Reshaping a minibinder for a major latex protein

The binder covered a long helix near the C-terminus of its target, along with the loops beside it. This surface mixed small nonpolar side chains with charged ones. The target was a Bet v I/Major latex protein domain-containing protein from the Euphorbiaceae, and the binder a helical miniprotein of 68 residues.

Target sequence: MGVLTFEREMAAAIPPTKMFKVFVLEADTAIPKILPQVVKNVEIIEGNGGPGTIKKTSFAEGREVKYIKTQIDATDKDNFTHCYSAIGGDPWMDALEKVSYEIKMVSSSDGGSIIKTTTKYYPKENGEINEDQIKIGAEKGLALFKAVEAYLLANPDAYN

Starting binder: EKSEFLSIEELAEKIKEMIKNFKNLDPEDIEDVAAVWKLVEKAPNKKDKKKGLKKALELFEALEKRNQ

Here is the predicted structure of the unmutated complex.
């Protein structure tokens, strides 16, 4: 089984500067604060926040996912582009080597954002990845995105 | 969207009814719904609150379809 690639575009009613700040630049403090029932905390395990930095995101007690380890691959603040990879976690699919994410945000004509994501699932040698599990995870990620967007629309002075 | 024409009171009532009828959601979805509702309902400015409620409704409708 080769690399599985998924591309998605999502619209948000919030400009790229604020979206990138909340979901990328200040995510480690912003997301646990906005949604403490989902994300307990984010810790830097290695590095200083630049490329190569390894982070551990711990999810709130009782959730199915306990934690995910990610590594920052690249950040381009001026072009609202961020690349990172999930390299481990609990639970973790035995057949999965890593998942890479590329996020790019652009201005939309109505004053909001278009968020373009590319997600690549890298199977281990002779590994087979269950696409149903991928779909479930993607739906949970979309719900988180919409929840944060709802908060930011209701609280426009936050994260200015 | 049809929610664009609803008043704040109509949006809030629709969301309250959806929350009341979320009988088949998994526990994580129930917690997420309650938390989003609480965050948006606390908004002090009516115009901003309405924007947040419209977005929260979209989330709740998506969760409802997933559990049908």
């Amino acid at each position: 089984m080769g690399v599985l690639t998924f591309e998605r575009e999502m619209a948000a009613a919030i400009p790229p500067t604020k979206m990138f700040k909340v979901f990328v630049l200040e995510a480690d403090t912003a997301i646990p604060k906005i949604l403490p029932q989902v994300v307990k905390n984010v810790e830097i395990i290695e590095g200083n926040g630049g490329p190569g930095t390894i982070k551990k995101t711990s999810f709130a007690e009782g959730r199915e996912v306990k934690y995910i380890k990610t590594q920052i691959d690249a950040t381009d603040k001026d072009n609202f582009t961020h690349c990172y990879s999930a390299i481990g976690g609990d639970p973790w699919m035995d057949a999965l080597e890593k998942v890479s994410y590329e996020i790019k945000m652009v201005s939309s004509s109505d004053g909001g954002s278009i968020i373009k994501t590319t997600t690549k699932y890298y199977p281990k040698e002779n590994g087979e990845i269950n696409e149903d599990q991928i779909k479930i995870g993607a739906e949970k990620g979309l719900a988180l995105f919409k929840a944060v967007e709802a908060y930011l629309l209701a609280n426009p002075d936050a994260y200015n | 969207e049809k929610s664009e024409f609803l008043s704040i009171e109509e949006l809030a009532e629709k969301i309250k009814e959806m929350i009341k009828n979320f009988k088949n959601l998994d526990p994580e979805d129930i917690e997420d719904v309650a938390a989003v509702w609480k965050l948006v309902e606390k908004a002090p400015n009516k115009k901003d609150k309405k924007k947040g409620l419209k977005k929260a409704l979209e989330l709740f409708e998506a969760l409802e379809k997933r559990n049908q």

Every structure and effect described here came from comparing computed models, and none was measured. Each trial made one or two replacements in the template, meaning the best binder up to that point.

The first trial was A43I/L59Y. The binder's A43, in a loop, had touched the target's A154, while L59, in the third helix, had rested on A143, K146 and A147. Introducing the pair increased the predicted affinity, and the variant became the template. The binder shifted: I43 reached the target's L153 as well as A154, and Y59 lay on L142, A143 and K146. Larger side chains probably covered the helix better, though neither could be credited alone.

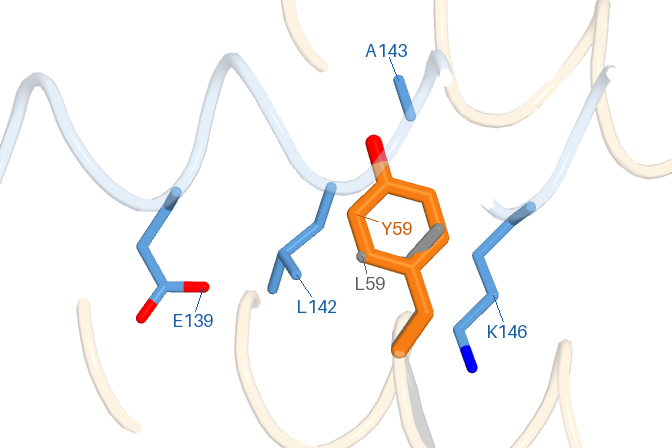
L59Y near the target's E139, L142, A143 and K146, with the old binder laid onto the new pose, the old side chain gray, the new one orange and target residues blue. Each close-up shows one of several predicted models, with close polar atoms joined by dashes; some don't hold up in repeat predictions, and the text doesn't count them.

Next came D29E/L39M, both in the binder's second helix. D29 had formed a salt bridge with the target's K140, and L39 had sat against A147, A150 and Y151. Against the template, this variant likely lost on binding. M39 added contacts with the target's I34 and L35, but E29 lay against K140 without the salt bridge, which may have cost more than the methionine gained.

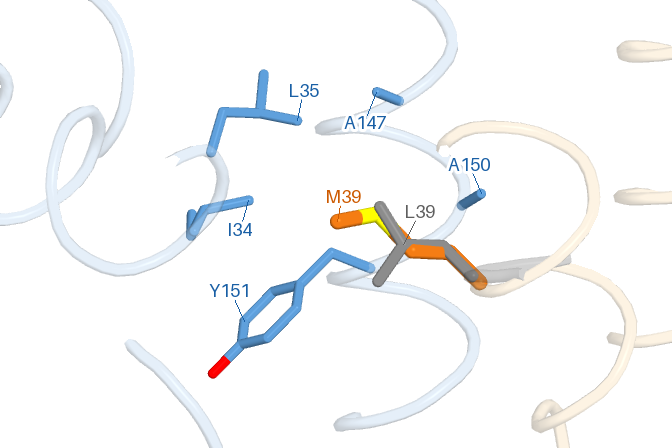
L39M among the target's I34, L35, A147, A150 and Y151.

L39M/K42R paired the same methionine with a change at the binder's K42, which had only grazed the target's A154. The predicted effect on affinity was strongly detrimental. R42 stayed just as peripheral, M39 touched only the target's A150 and Y151, and the binder's A35 lost contact with Q37. Flexible methionine may have seated poorly, but it was never tested alone.

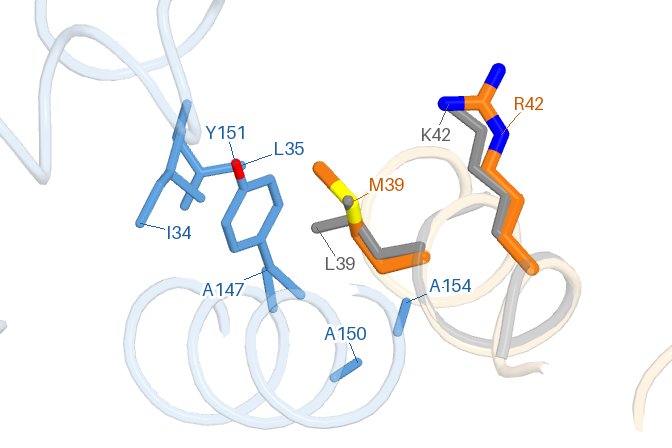
L39M/K42R with the target's I34, L35, A147, A150, Y151 and A154.

A35V/L39I put beta-branched side chains in place of the alanine touching the target's Q37 and the leucine on A147, A150 and Y151. The variant was predicted to bind much less strongly than the template. Both new residues kept the old partners, and the binder's V36 slipped off the target's K146. The contacts hardly explained so large a drop.

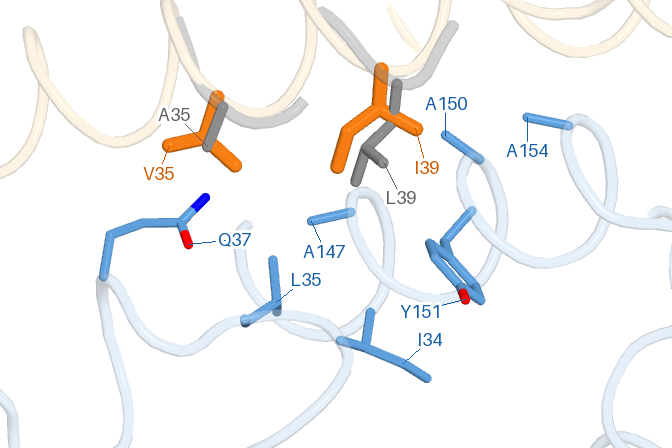
A35V/L39I near the target's Q37, A147, A150 and Y151.

E28F replaced a second-helix glutamate that had formed salt bridges with the target's R63 and K140 and a hydrogen bond to the backbone of E64. With E28F included, the binder was expected to fall far short of the template. No reliable bound arrangement emerged. Phenylalanine could make none of those polar bonds, which suggested that they helped anchor the binder.

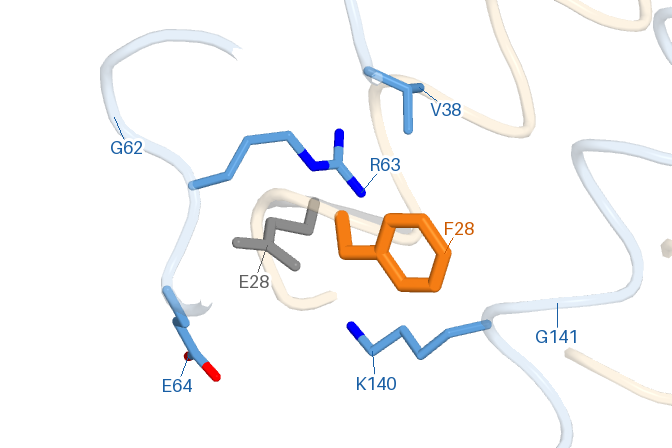
E28F laid onto the earlier design's pose, beside the target's R63, E64 and K140.

N45S/K55D changed a loop asparagine with no consistent target contact and a third-helix lysine that had leaned on the target's E149. The pair had essentially no effect on predicted binding, and the template stayed. S45 found no steady partner either. D55 made a salt bridge with the target's K146 but sat near the negative E149, so attraction and repulsion may have cancelled.

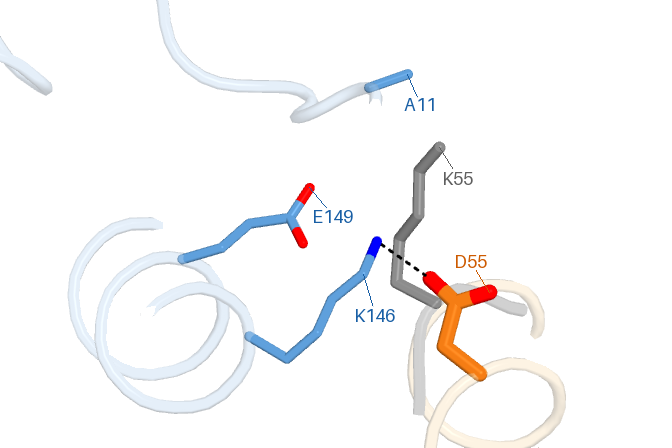
K55D with the target's A11, K146 and E149.

K55D was then tried alone, again removing the lysine beside the target's E149. Introducing it left the predicted affinity about unchanged. The bridge to K146 reappeared, while the target's K140 switched partners from the binder's D26 to D32. Position 55 apparently tolerated either charge, and N45S seemed to have mattered little.

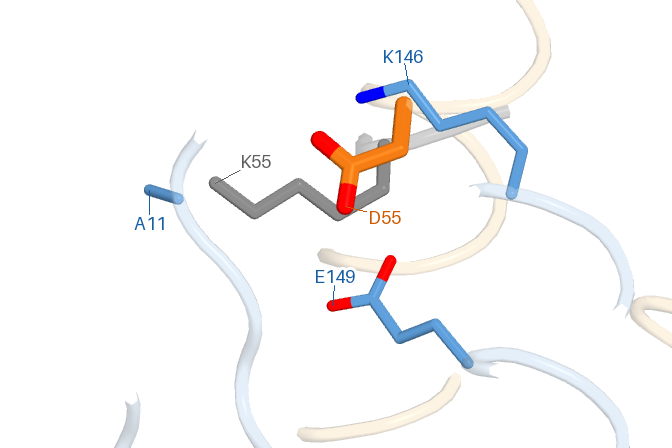
K55D as a single replacement, near the target's A11, K146 and E149.

Y59K exchanged the tyrosine lying on the target's L142, A143 and K146 for lysine. Against the template, it likely lost on binding by a wide margin. The model could not place the binder with confidence. Losing a broad ring and bringing positive charge near the target's K146 were both plausible causes.

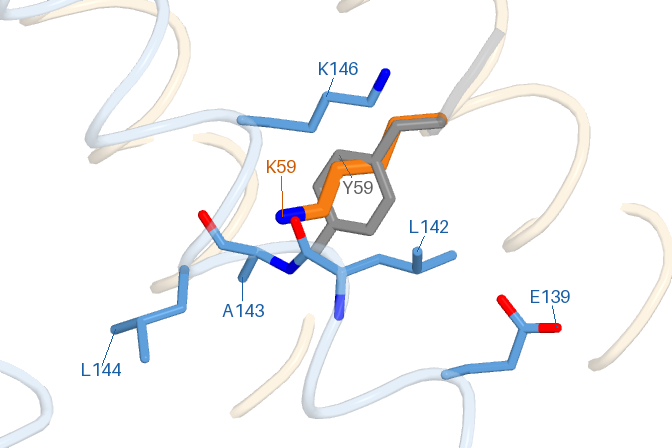
Y59K laid onto the earlier design's pose, by the target's L142, A143 and K146.

In V36A/K51Y, the binder's V36 had touched the target's K146 and A147, and its K51 had touched A13. The computed effect on affinity was heavily detrimental. Y51 kept A13, added the target's E149 and L153, and hydrogen-bonded to E149. However, A36 had no stable contact, and the binder's K55 and Y59 lost E149 and K146, respectively. Shrinking the valine may have left a central gap, or the new ring may have disturbed its neighbours.

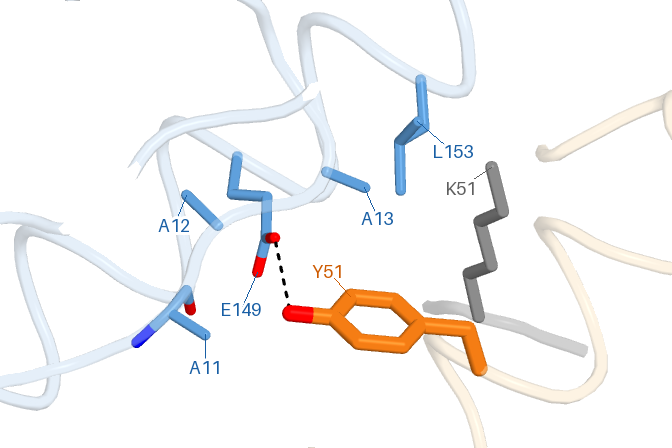
K51Y with the target's A13, E149 and L153.

A35I enlarged the second-helix alanine that touched the target's Q37. The variant was predicted to bind more strongly and became the template. I35 still touched only Q37, and the binder's E28 lost its bridge to K140, so the contacts offered no clear explanation. Isoleucine perhaps covered the glutamine more fully. The result also hinted that L39I had been the larger problem in A35V/L39I, although valine need not behave like isoleucine.

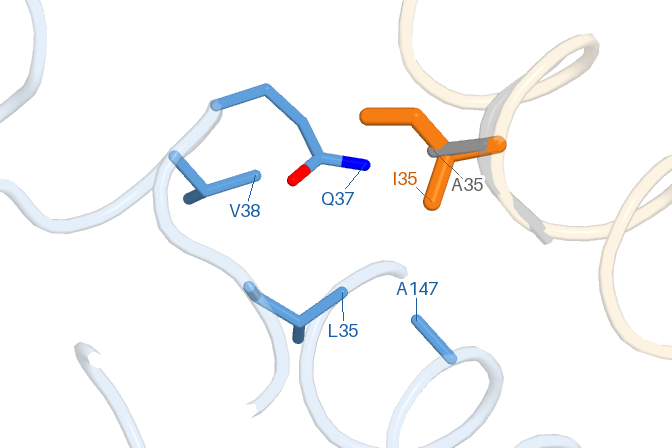
A35I beside the target's L35, Q37, V38 and A147.

E31H/D32Y replaced two binder acids that had both formed salt bridges with the target's R63, with D32 also touching A143. With both included, the binder was expected to track the template closely, and they were not kept. H31 hydrogen-bonded to the target's R63 and the backbone of Q37, while Y32 nestled against V38, A143, L144 and A147. These gains plausibly offset the lost charge pairs.

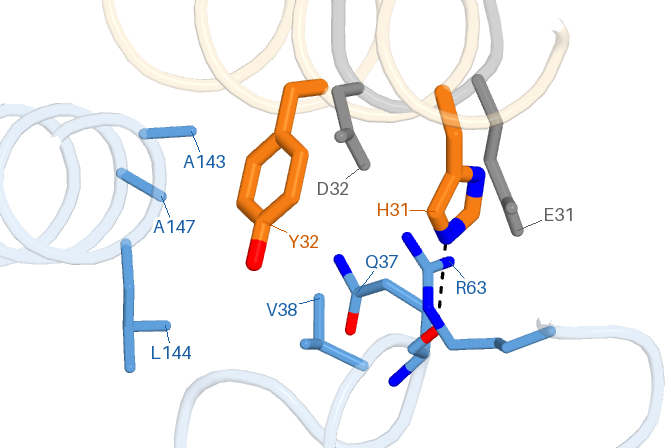
E31H/D32Y among the target's Q37, V38, R63, A143, L144 and A147.

E28I returned to the binder's glutamate that lay against the target's R63 and E64 and formed a salt bridge with R63. The replacement sharply weakened predicted binding. As with phenylalanine, no trustworthy complex was found. Two differently shaped nonpolar residues had now fared alike, pointing to a need for the carboxylate.

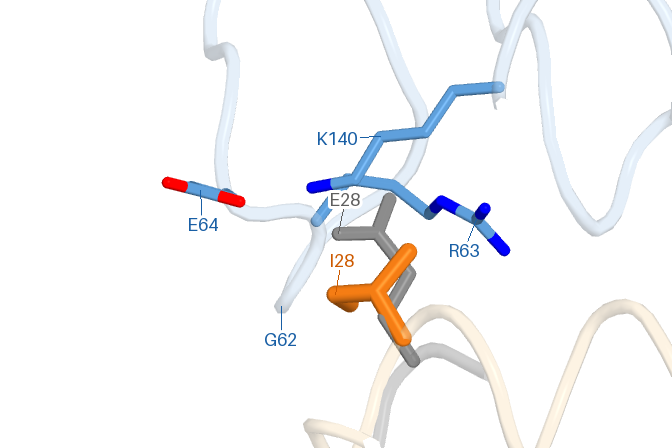
E28I near the target's R63, E64 and K140.

R66Y, near the binder's C-terminus, removed an arginine that had lain against the target's E139 in a salt bridge. Introducing it greatly decreased the predicted affinity. Y66 touched the target's I136 and E139, while the binder's K55 lost a hydrogen bond to the backbone of A11. A neutral ring was evidently a poor substitute for the charge pair.

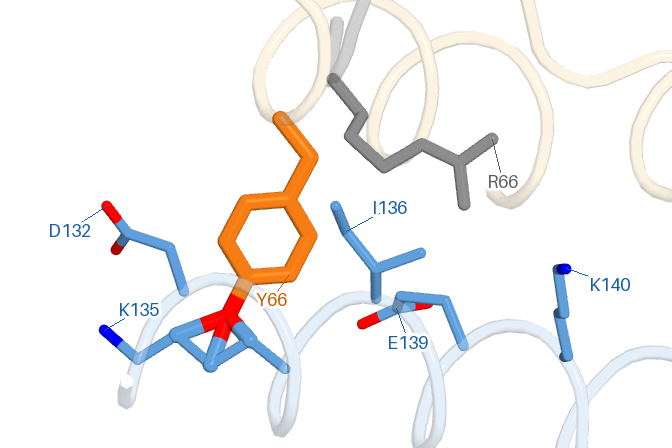
R66Y with the target's I136, E139 and K140.

Y59R put arginine in place of the tyrosine on the target's L142, A143 and K146. Against the template, it likely lost heavily on binding. R59 formed a salt bridge with the target's E139 but gave up the tyrosine's contacts, and the binder's D32 and V36 came away from A143 and K146. Together with Y59K, this suggested that the site needed nonpolar coverage more than a positive charge.

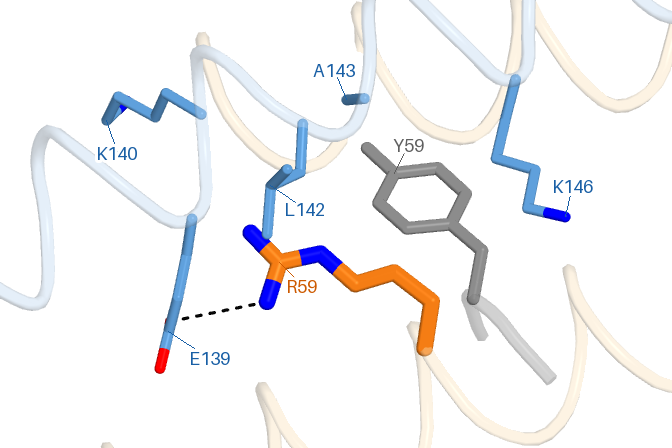
Y59R near the target's E139, L142, A143 and K146.

E31P replaced a second-helix glutamate that had formed a salt bridge with the target's R63. The expected effect on affinity was severely detrimental. P31 scarcely reached R63, and the binder's D26 lost its bridge to K140. Histidine had been tolerated here alongside D32Y, so proline probably hurt by offering no polar substitute and by straining the helix.

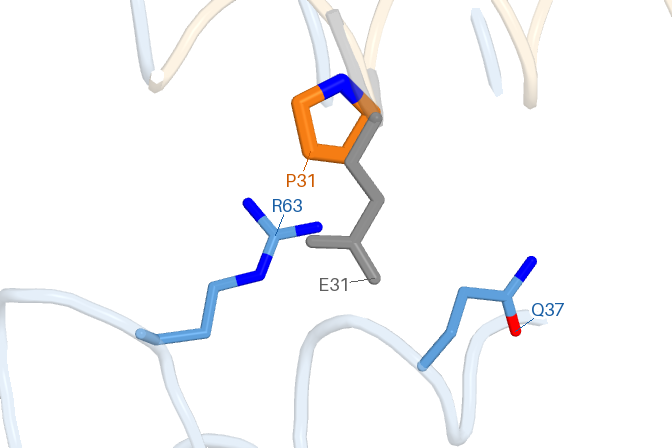
E31P beside the target's Q37 and R63.

L39F/A62M changed the binder's leucine on the target's A147, A150 and Y151, and a third-helix alanine that had no lasting target contact. The variant was predicted to bind more strongly and became the template. F39 met the target's L35, A150 and Y151, and M62 reached E139 and L142. The binder's E28 regained its bridge to K140, and P44 touched P156. Added nonpolar coverage was the likely reason, though the two contributions were not separated.

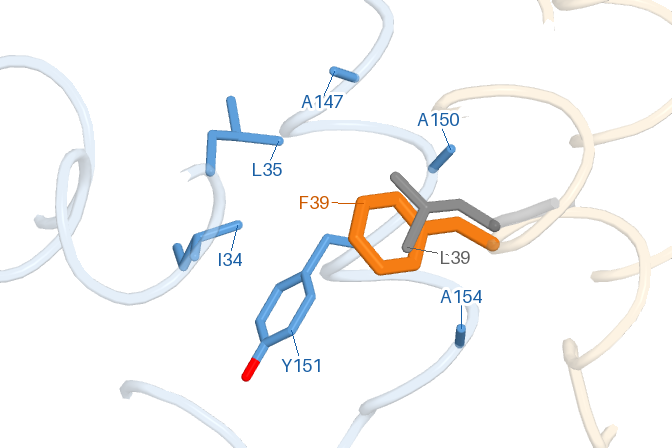
L39F among the target's I34, L35, A147, A150, Y151 and A154.

That variant was the best overall. It carried A35I/L39F/A43I/L59Y/A62M and was predicted to bind far better than the starting design, with a confidently modelled interface.

Final binder: EKSEFLSIEELAEKIKEMIKNFKNLDPEDIEDVAIVWKFVEKIPNKKDKKKGLKKALEYFEMLEKRNQ

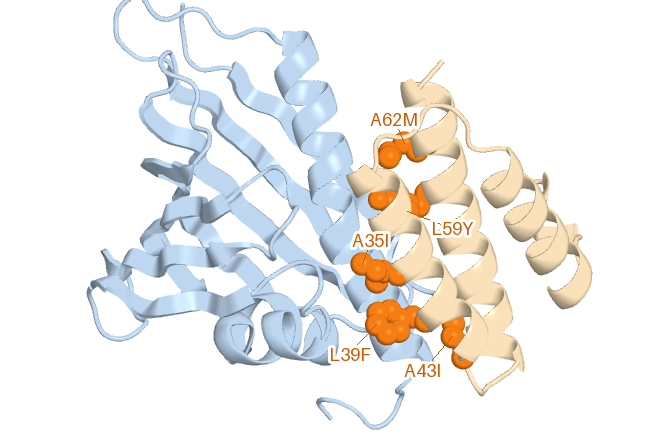
The final complex, with the target pale blue, the binder pale orange and the side chains that differ from the start as orange spheres.

Overall, the predictions favored large nonpolar side chains along the target's alanine-rich helix and the neighbouring loop. On the binder, that meant isoleucine at 35 against Q37, phenylalanine at 39 by Y151, isoleucine at 43 on L153 and A154, and tyrosine at 59 and methionine at 62 around L142, with valine retained at 36. Of these gains, only I35 was shown alone.

The predictions also favored keeping the binder's E28 against the target's R63 and its R66 against E139, while position 55 accepted either charge. They argued against nonpolar residues at 28, positive ones at 59, proline at 31 and tyrosine at 66, and less firmly, since these came in pairs, against methionine or isoleucine at 39 and alanine at 36.